# Designing a minibinder for a POTRA domain-containing protein from Acidobacteriota

Target sequence: MHSFRMARLLVLAIPFYAATQSDYVSIKHKFELIETERLKPGSRVTLSPQELNAYVREELPKTVPDGIREPKLELGSGSATGSALVDFVKLRKAQGKAPGWLMRQLLAGEHPVTVVARIQSSGGRATAEVQSVEISGMTIEGRMLDFLIQNYLLPYYPEAKIGQPFELSHRMDRLDIKPNQVAVYIK

Starting binder sequence: KKKKRKKRREELMAEIEPLIEAAQRLAKSSPNGPPNSLRGIIKGLFEVPVVLAEALVVVLEVEMEEEE

In silico complex, binder last:
Amino acid sequence: MHSFRMARLLVLAIPFYAATQSDYVSIKHKFELIETERLKPGSRVTLSPQELNAYVREELPKTVPDGIREPKLELGSGSATGSALVDFVKLRKAQGKAPGWLMRQLLAGEHPVTVVARIQSSGGRATAEVQSVEISGMTIEGRMLDFLIQNYLLPYYPEAKIGQPFELSHRMDRLDIKPNQVAVYIK
Amino acid sequence: KKKKRKKRREELMAEIEPLIEAAQRLAKSSPNGPPNSLRGIIKGLFEVPVVLAEALVVVLEVEMEEEE
């Protein structure tokens, strides 16, 4: 009888929390299966958008700089779209730098940021290319995006390997990305 | 005029360097997911574009000051 009364305020929250926790536990388990490399050659592991977003919501706040909130992931055919609310002034301060005048004038507070990436893979290798970045409705793509990557990212962060082939770890052969799933194939 | 522009570009690179260093530290300090793993790919989807967006704002700030 006591548990029913205590659960009255939590009744509507428990089904939502249990479903979210189930997706997170599920994808963590699938990552562990892949990472321990105990799956047989030819195995196929599928990840749903719900599982991926549960992972992103739980794990990204632990590993990315303060100033990024509400990360979300959407899947397309061979593509992934990441979005979040970004506080550029807070990120700048977290790097030990004062924000400049333009950042203070135009980017104070939280702004929606959307990134589209194309991911292709086969034979145990993949490439990832950034197709576009959008900040509060302003789209950066094409030559301007290429210029920033080549001149301001890659010279100082060559490990990003944007547009360059890289080996997939944990014996992954390829990733088949579709709007409703990612299929991971083990070699 | 060209000399002034080169000096501003060097100042811009110094402003961006801490962002790049932070991204490099995050990439190296990911014990549960190297950059080539599923965890690393997902993480990179959010980290690299944030660095690019900040770099763009800093570049624009420097260029607009030169047009004064």

All structures and binding effects described here are computer predictions, not measurements.

## The binder's loop and two helices

Step 1. What does S37Y/L38F do where the binder's loop enters helix 2?

Result: The binder is predicted to bind worse, and the starting design remains the current lead. Originally, Ser37 hydrogen-bonds through its backbone to target Ser169, and Leu38 sits among target Phe31, Met172, Leu175 and Val184. The variant cannot be placed reliably, so its contacts offer no explanation, though two adjacent rings may crowd this spot.

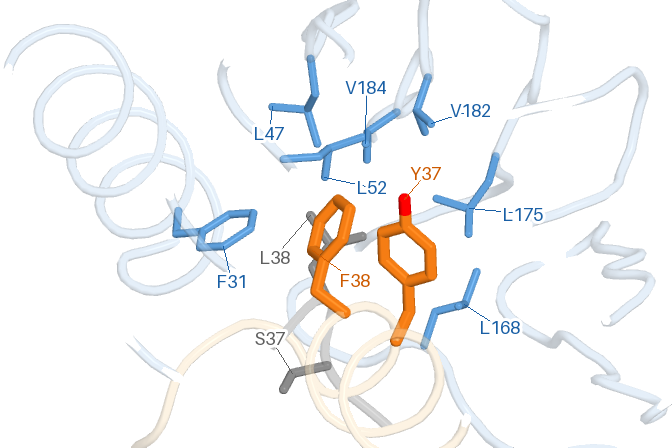
S37Y/L38F near target Phe31, Leu47, Leu168 and Leu175, with old side chains gray, new ones orange and target residues blue. Throughout, dashed lines are the polar contacts of just the one model drawn; only those that persist from model to model count as bonds in the text.

Step 2. How does I20L/A55P/E65D, spanning both helices, compare?

Result: Predicted affinity is essentially unchanged, and the lead stays. In helix 1, Ile20 touches target Tyr156 and Tyr157, while Leu20 shifts to Tyr152 and Tyr156, keeping a nonpolar side chain against aromatic rings. In helix 2, Pro55 meets target Tyr152 more fully than alanine does, and Asp65 gives up a faint contact with target Trp101. Gains and losses may cancel.

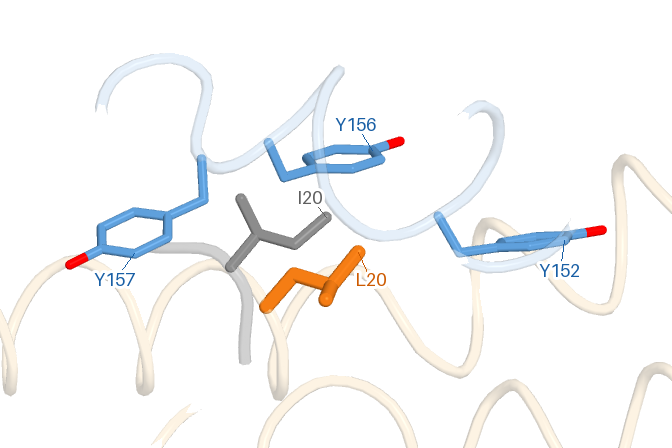
I20L beside target Tyr152, Tyr156 and Tyr157.

Step 3. What happens when A27F/A55I enlarges an alanine in each helix?

Result: The pair is expected to enhance affinity and becomes the current lead. Ala27 lies against target Tyr157, whereas Phe27 reaches target Val64 and Ile68. Ile55 turns a glancing contact with target Tyr152 into packing against both Tyr152 and Leu153. Either could help by burying more hydrophobic surface.

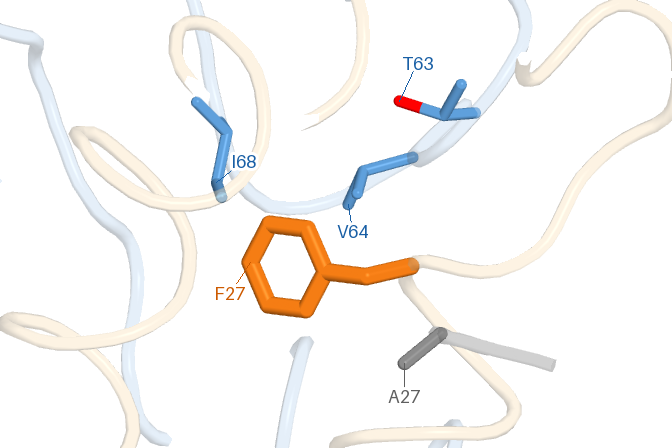
A27F near target Thr63, Val64 and Ile68, with the old binder overlaid on the new pose.

Step 4. Does P31Q/M64K, in the loop and near the end of helix 2, matter?

Result: Predicted binding holds level, and the pair is not kept. Neither proline nor glutamine at binder position 31 engages the target consistently. Lys64 rests against target Trp101 as Met64 does, probably because lysine's hydrocarbon stem can stand in for methionine.

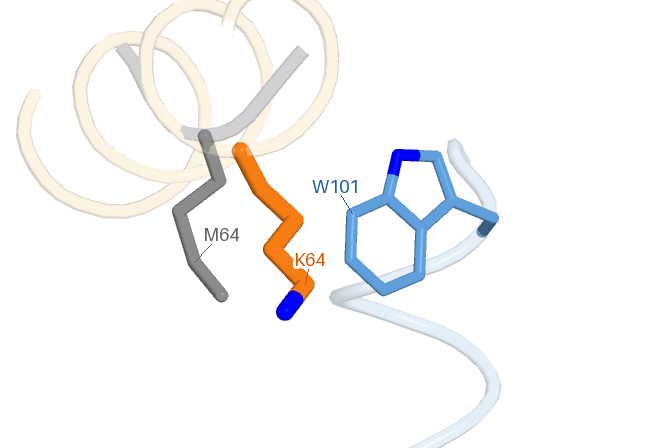
M64K beside target Trp101.

## Around the target's tyrosines

Step 5. What follows from I20Q/R39I?

Result: The binder is less likely to bind, by the model, so the lead stands. Gln20 hydrogen-bonds to the backbone of target Tyr152 and still touches Tyr156, but loses isoleucine's contact with Tyr157. Ile39, early in helix 2, contacts target Phe31 and Tyr55 but cannot form arginine's salt bridge to target Glu35. A polar amide may suit the tyrosine patch poorly, although either substitution could be responsible.

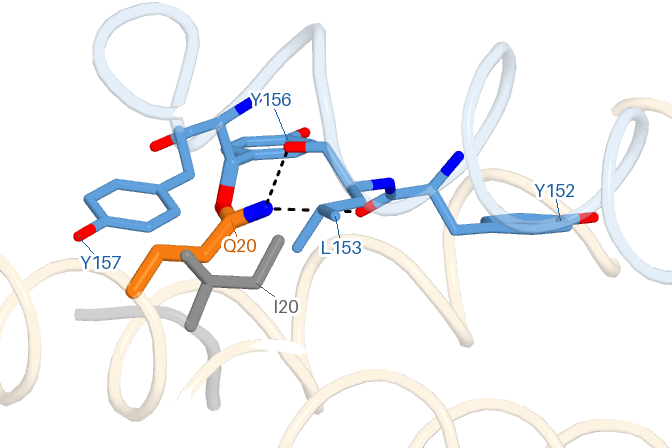
I20Q among target Tyr152, Leu153, Tyr156 and Tyr157.

Step 6. How does P18E/K43F, with one substitution per helix, fare?

Result: This design is predicted to bind better and takes over as the current lead. Pro18 only grazes target Lys97, while the negatively charged Glu18 forms a salt bridge with it. Lys43 has no lasting partner, but Phe43 lies against target Tyr55, Glu59 and Leu60. Both charge pairing and added aromatic packing are plausible contributors.

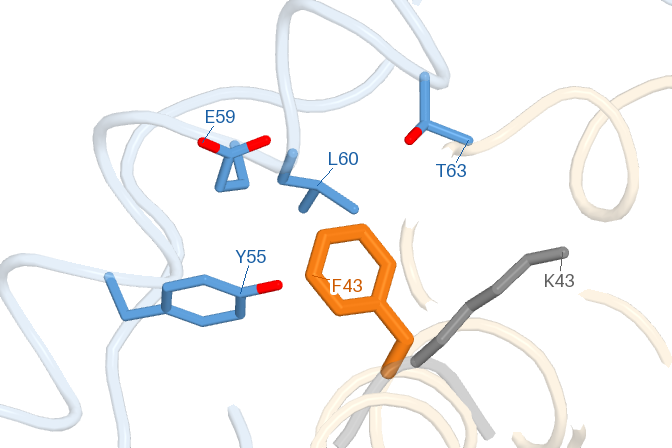
K43F near target Tyr55, Glu59, Leu60 and Thr63.

Step 7. What does reversing a charge with R39E do?

Result: Expected affinity stays about the same, and Arg39 is retained. Arginine forms a salt bridge with target Glu35 but sits near the like-charged target Lys28. Glu39 instead faces repulsion from Glu35 and hydrogen-bonds to target Tyr55. The salt bridge thus seems dispensable, perhaps because each charge meets a mixed environment.

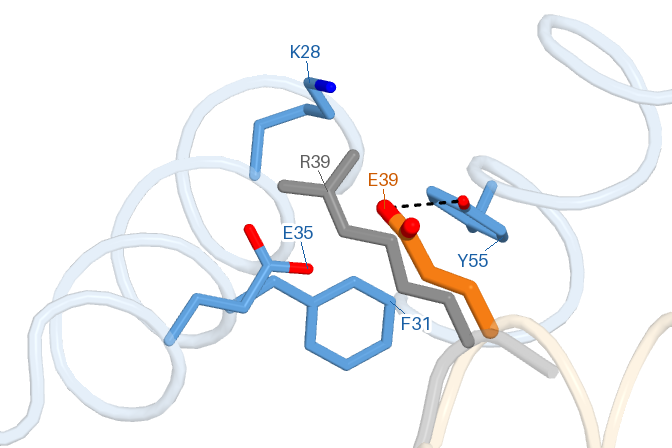
R39E amid target Lys28, Phe31, Glu35 and Tyr55.

Step 8. What is the effect of I20V/F27M in helix 1?

Result: These substitutions are expected to reduce affinity and are dropped. The shorter Val20 keeps target Tyr156 and Tyr157 but no longer reaches Leu153. Flexible Met27 finds no stable partner, where phenylalanine covers target Val64 and Ile68. Lost hydrophobic contact at either site could explain the decline.

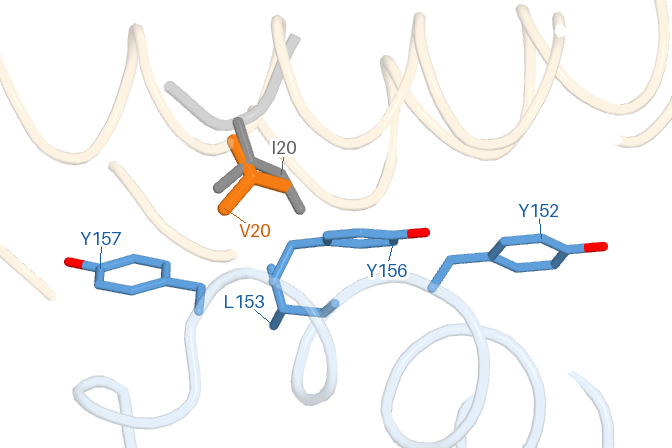
I20V beside target Tyr152, Leu153, Tyr156 and Tyr157.

Step 9. And what of I20Y/L52I?

Result: Binding is predicted to be worse, leaving the lead in place. Tyr20 stays against target Tyr156 and Tyr157 and adds a hydrogen bond to Glu159, but loses Leu153. In helix 2, changing the binder's Leu52 to isoleucine keeps target Ile149 and trades Leu148 and Leu153 for Leu145. Both positions let go of target Leu153, which may outweigh the new hydrogen bond.

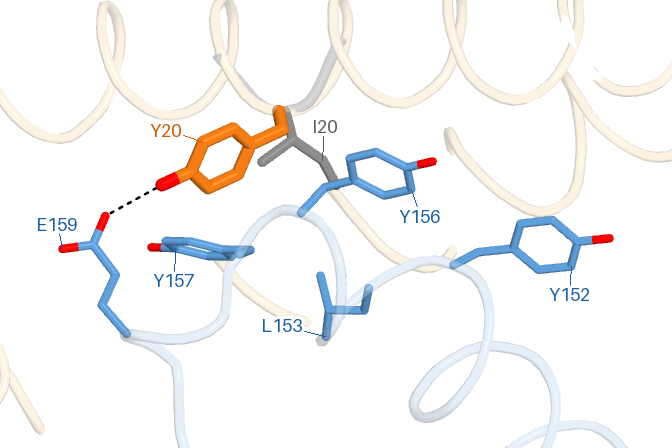
I20Y with target Tyr152, Leu153, Tyr156, Tyr157 and Glu159.

## The hydrophobic surface beneath helix 2

Step 10. What does L38F do on its own?

Result: The model expects similar affinity, so Leu38 stays. Phe38 keeps leucine's partners, target Phe31, Leu47, Met172 and Leu175, and adds target Leu52, Val182 and Val184. Meanwhile, binder Ile42 loses target Phe31 and Leu52, possibly offsetting that gain. This tolerance casts suspicion on S37Y in step 1, though the surrounding binder now differs.

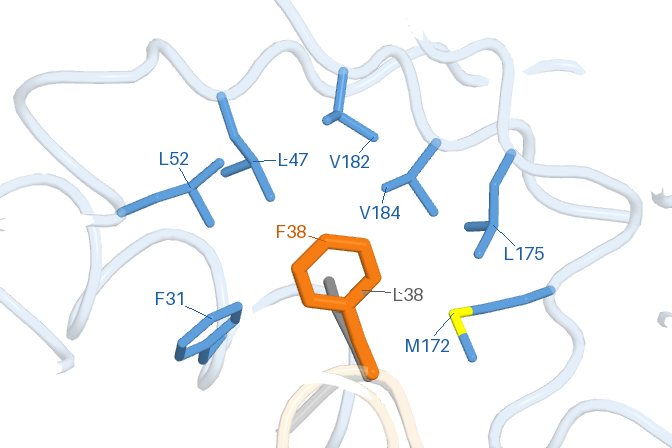
L38F among target Phe31, Leu47, Leu52, Met172, Leu175, Val182 and Val184.

Step 11. How does the binder respond to L45I/E47A?

Result: It becomes less likely to bind, by the model, and neither substitution is kept. Leu45 contacts target Val115, whereas Ile45 turns to target Leu73. Glu47 lies against target Tyr157 and hydrogen-bonds to it, and the small Ala47 does neither. Altered packing, the missing hydrogen bond or both may account for the loss.

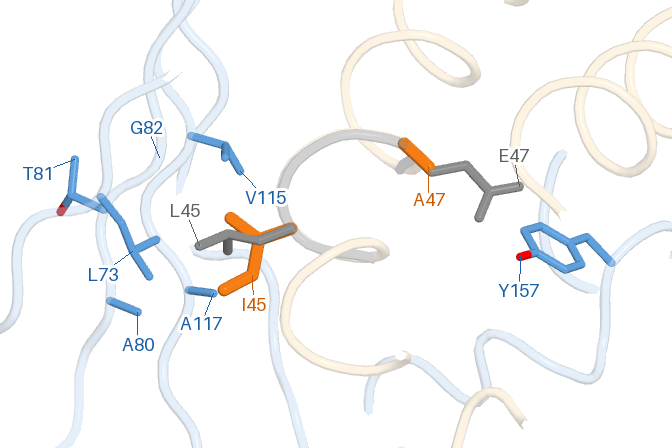
L45I/E47A with target Leu73, Gly82, Val115 and Tyr157.

Step 12. What comes of P49M in the middle of helix 2?

Result: This single substitution is expected to enhance affinity and gives the new current lead. Pro49 touches target Val115 and Val133, while Met49 extends across the target's strands to Ser83, Val113 and Val115. A long, adaptable nonpolar side chain probably fits this surface better. Replacing proline also restores a backbone hydrogen-bond donor, which may steady the helix.

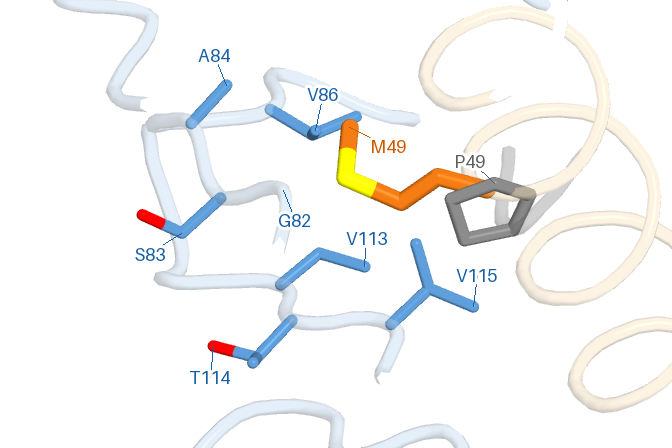
P49M near target Ser83, Ala84, Val113 and Val115.

Step 13. What does R39S/L52Q/E65F do along helix 2?

Result: The variant is predicted to bind worse and is set aside. Ser39 hydrogen-bonds to target Tyr55 but loses Phe31 and the Glu35 salt bridge. The binder's Leu52 sits among target Val130, Val133 and Leu153, whereas Gln52 touches Val133 and Leu145. Phe65 still meets target Trp101, without glutamate's hydrogen bond. Placing an amide among nonpolar residues is a likely cost, but it is not tested alone.

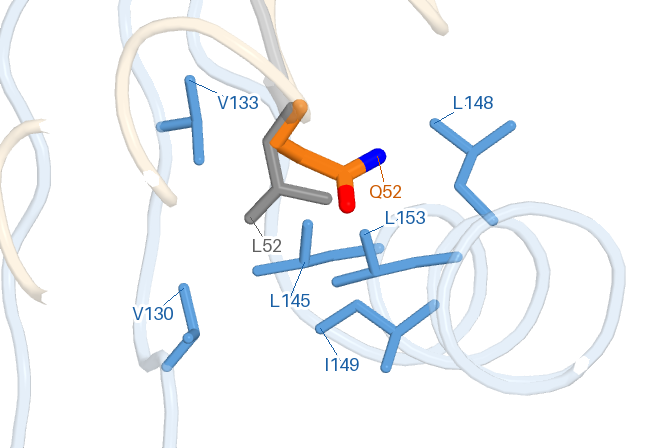
L52Q among target Val130, Val133, Leu145, Leu148, Ile149 and Leu153.

## The target's Trp101 region and the flanks of helix 1

Step 14. What happens when I55K/E61R adds positive charge to helix 2?

Result: The pair is expected to reduce affinity sharply, and the lead is unchanged. Lys55 keeps target Tyr152 but loses Leu153. Glu61 nestles against target Gly100, Trp101 and Leu102, accepting backbone hydrogen bonds from the latter two. Arginine's side chain cannot accept such bonds, and Arg61 moves to target Leu106. Binder Leu12 and Met13 also leave target Tyr152 and Tyr156, suggesting a wider rearrangement.

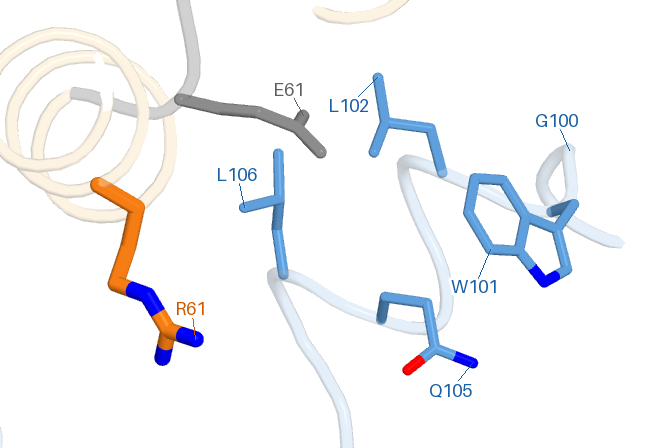
E61R near target Gly100, Trp101, Leu102 and Leu106.

Step 15. How does A22M/F27Y/E47R compare with the current lead?

Result: It is less likely to bind, by the model, and is not carried forward. Met22 only brushes target Gln95, which alanine sits against. Tyr27 keeps target Val64 but exchanges Thr63 for Pro65. Arg47 still touches target Tyr157 without hydrogen-bonding to it. That bond also disappears in step 11, which hints at its value, although other substitutions accompany both losses.

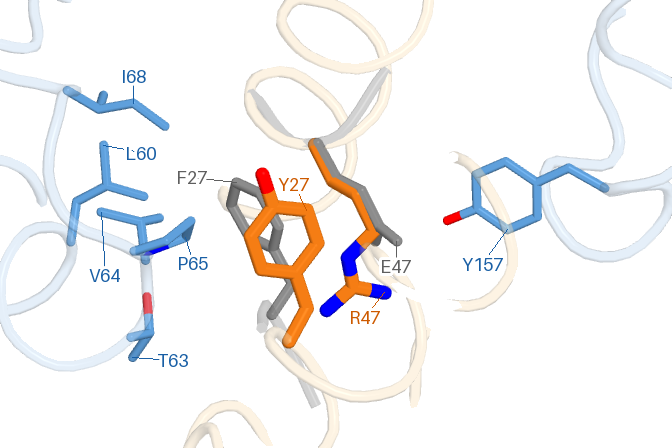
F27Y/E47R with target Thr63, Val64, Pro65 and Tyr157.

Step 16. What is the effect of A22S/L26M/V48I?

Result: The combination is predicted to bind better and becomes the current lead. In helix 1, Ser22 preserves the contact with target Gln95, and Met26 adds target Leu91, Ala94 and Gln95 to leucine's contact with Val64. In helix 2, Ile48 settles against target Ile162, which valine scarcely reaches. Longer nonpolar side chains may fill gaps, though the credit cannot be divided.

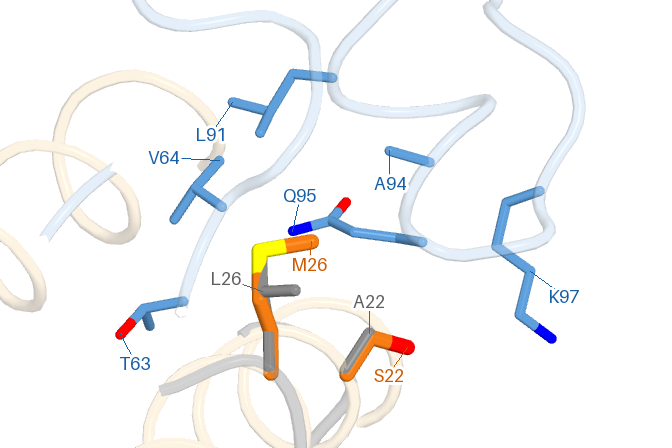
A22S/L26M near target Val64, Leu91, Ala94 and Gln95.

## Charged, aromatic and aliphatic sites across the interface

Step 17. What follows from E18K/F46N?

Result: The design is predicted to bind far worse, so both substitutions are discarded. Glu18 forms salt bridges with target Arg92 and Lys97, while Lys18 loses them and brings a like charge. In helix 2, Phe46 fits among target Val56, Leu60, Pro71 and Gly82, where the smaller, polar Asn46 makes only faint contact. Charge mismatch and an underfilled hydrophobic pocket could each contribute.

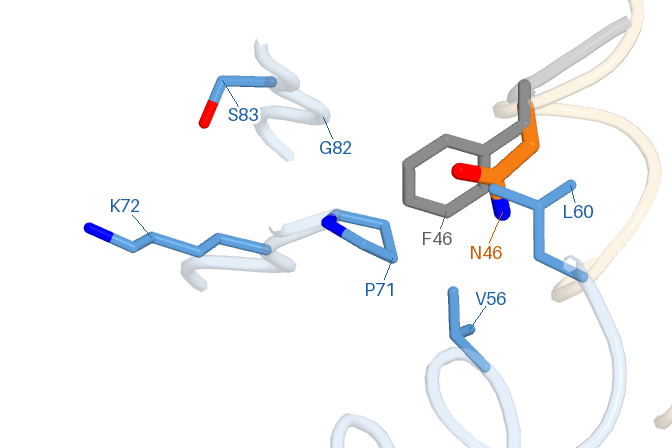
F46N among target Val56, Leu60, Pro71 and Gly82.

Step 18. Does S37T/L56I, in the loop and helix 2, make a difference?

Result: Predicted affinity hardly moves, and the lead is retained. Thr37 touches target His170 in place of serine's backbone hydrogen bond to Ser169. Ile56 keeps leucine's contacts with target Ile135 and Ile140 and adds Val133 and Leu148. Both substitutions preserve side-chain character, which may explain the tolerance.

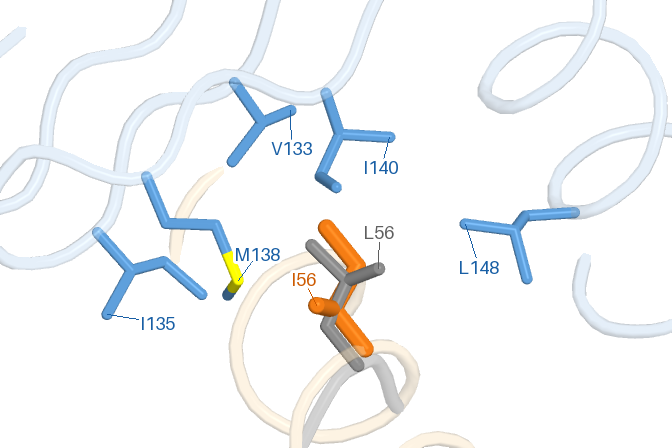
L56I among target Val133, Ile135, Ile140 and Leu148.

## What this target wants from a binder

The best design overall comes from step 16 and carries P18E/A22S/L26M/A27F/K43F/V48I/P49M/A55I. It is predicted to bind far better than the starting design, with a confidently modelled interface.

Final binder sequence: KKKKRKKRREELMAEIEELIESAQRMFKSSPNGPPNSLRGIIFGLFEIMVVLAEILVVVLEVEMEEEE

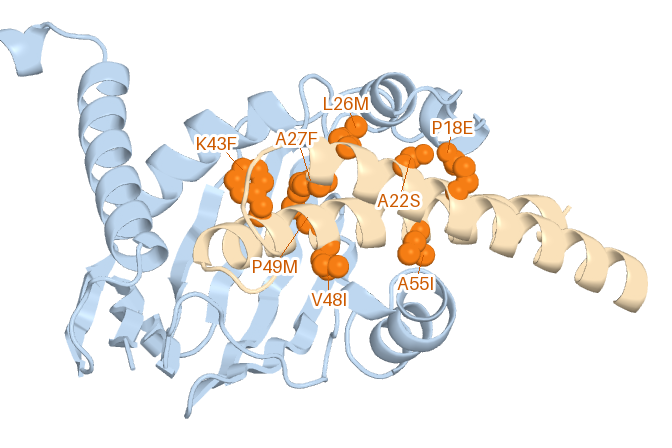
The whole final complex, with the target pale blue, the binder pale orange and side chains that differ from the start as orange spheres.

The predictions favor a broad hydrophobic face on binder helix 2. It includes leucine or phenylalanine at 38, phenylalanine at 43 and 46, and aliphatic side chains at 45, 48, 52, 55 and 56. Methionine at 49, against the target's strands, is the only gain traced to a single substitution; the other preferences rest largely on combinations.

On helix 1, they favor isoleucine or possibly leucine at 20 against the target's tyrosines, with Met26 and Phe27 near target Val64. Among polar contacts, they favor binder Glu18 facing target Arg92 and Lys97, binder Glu47 at target Tyr157, and binder Glu61 at the backbone of target Trp101 and Leu102. Binder positions 31, 39 and 64 appear more forgiving.

The predictions argue against positive charges in place of those glutamates, polar side chains at binder positions 20, 46, 52 and 55, and probably a bulky ring at 37. Extra contacts alone do not guarantee better predicted binding, especially when neighboring residues lose theirs.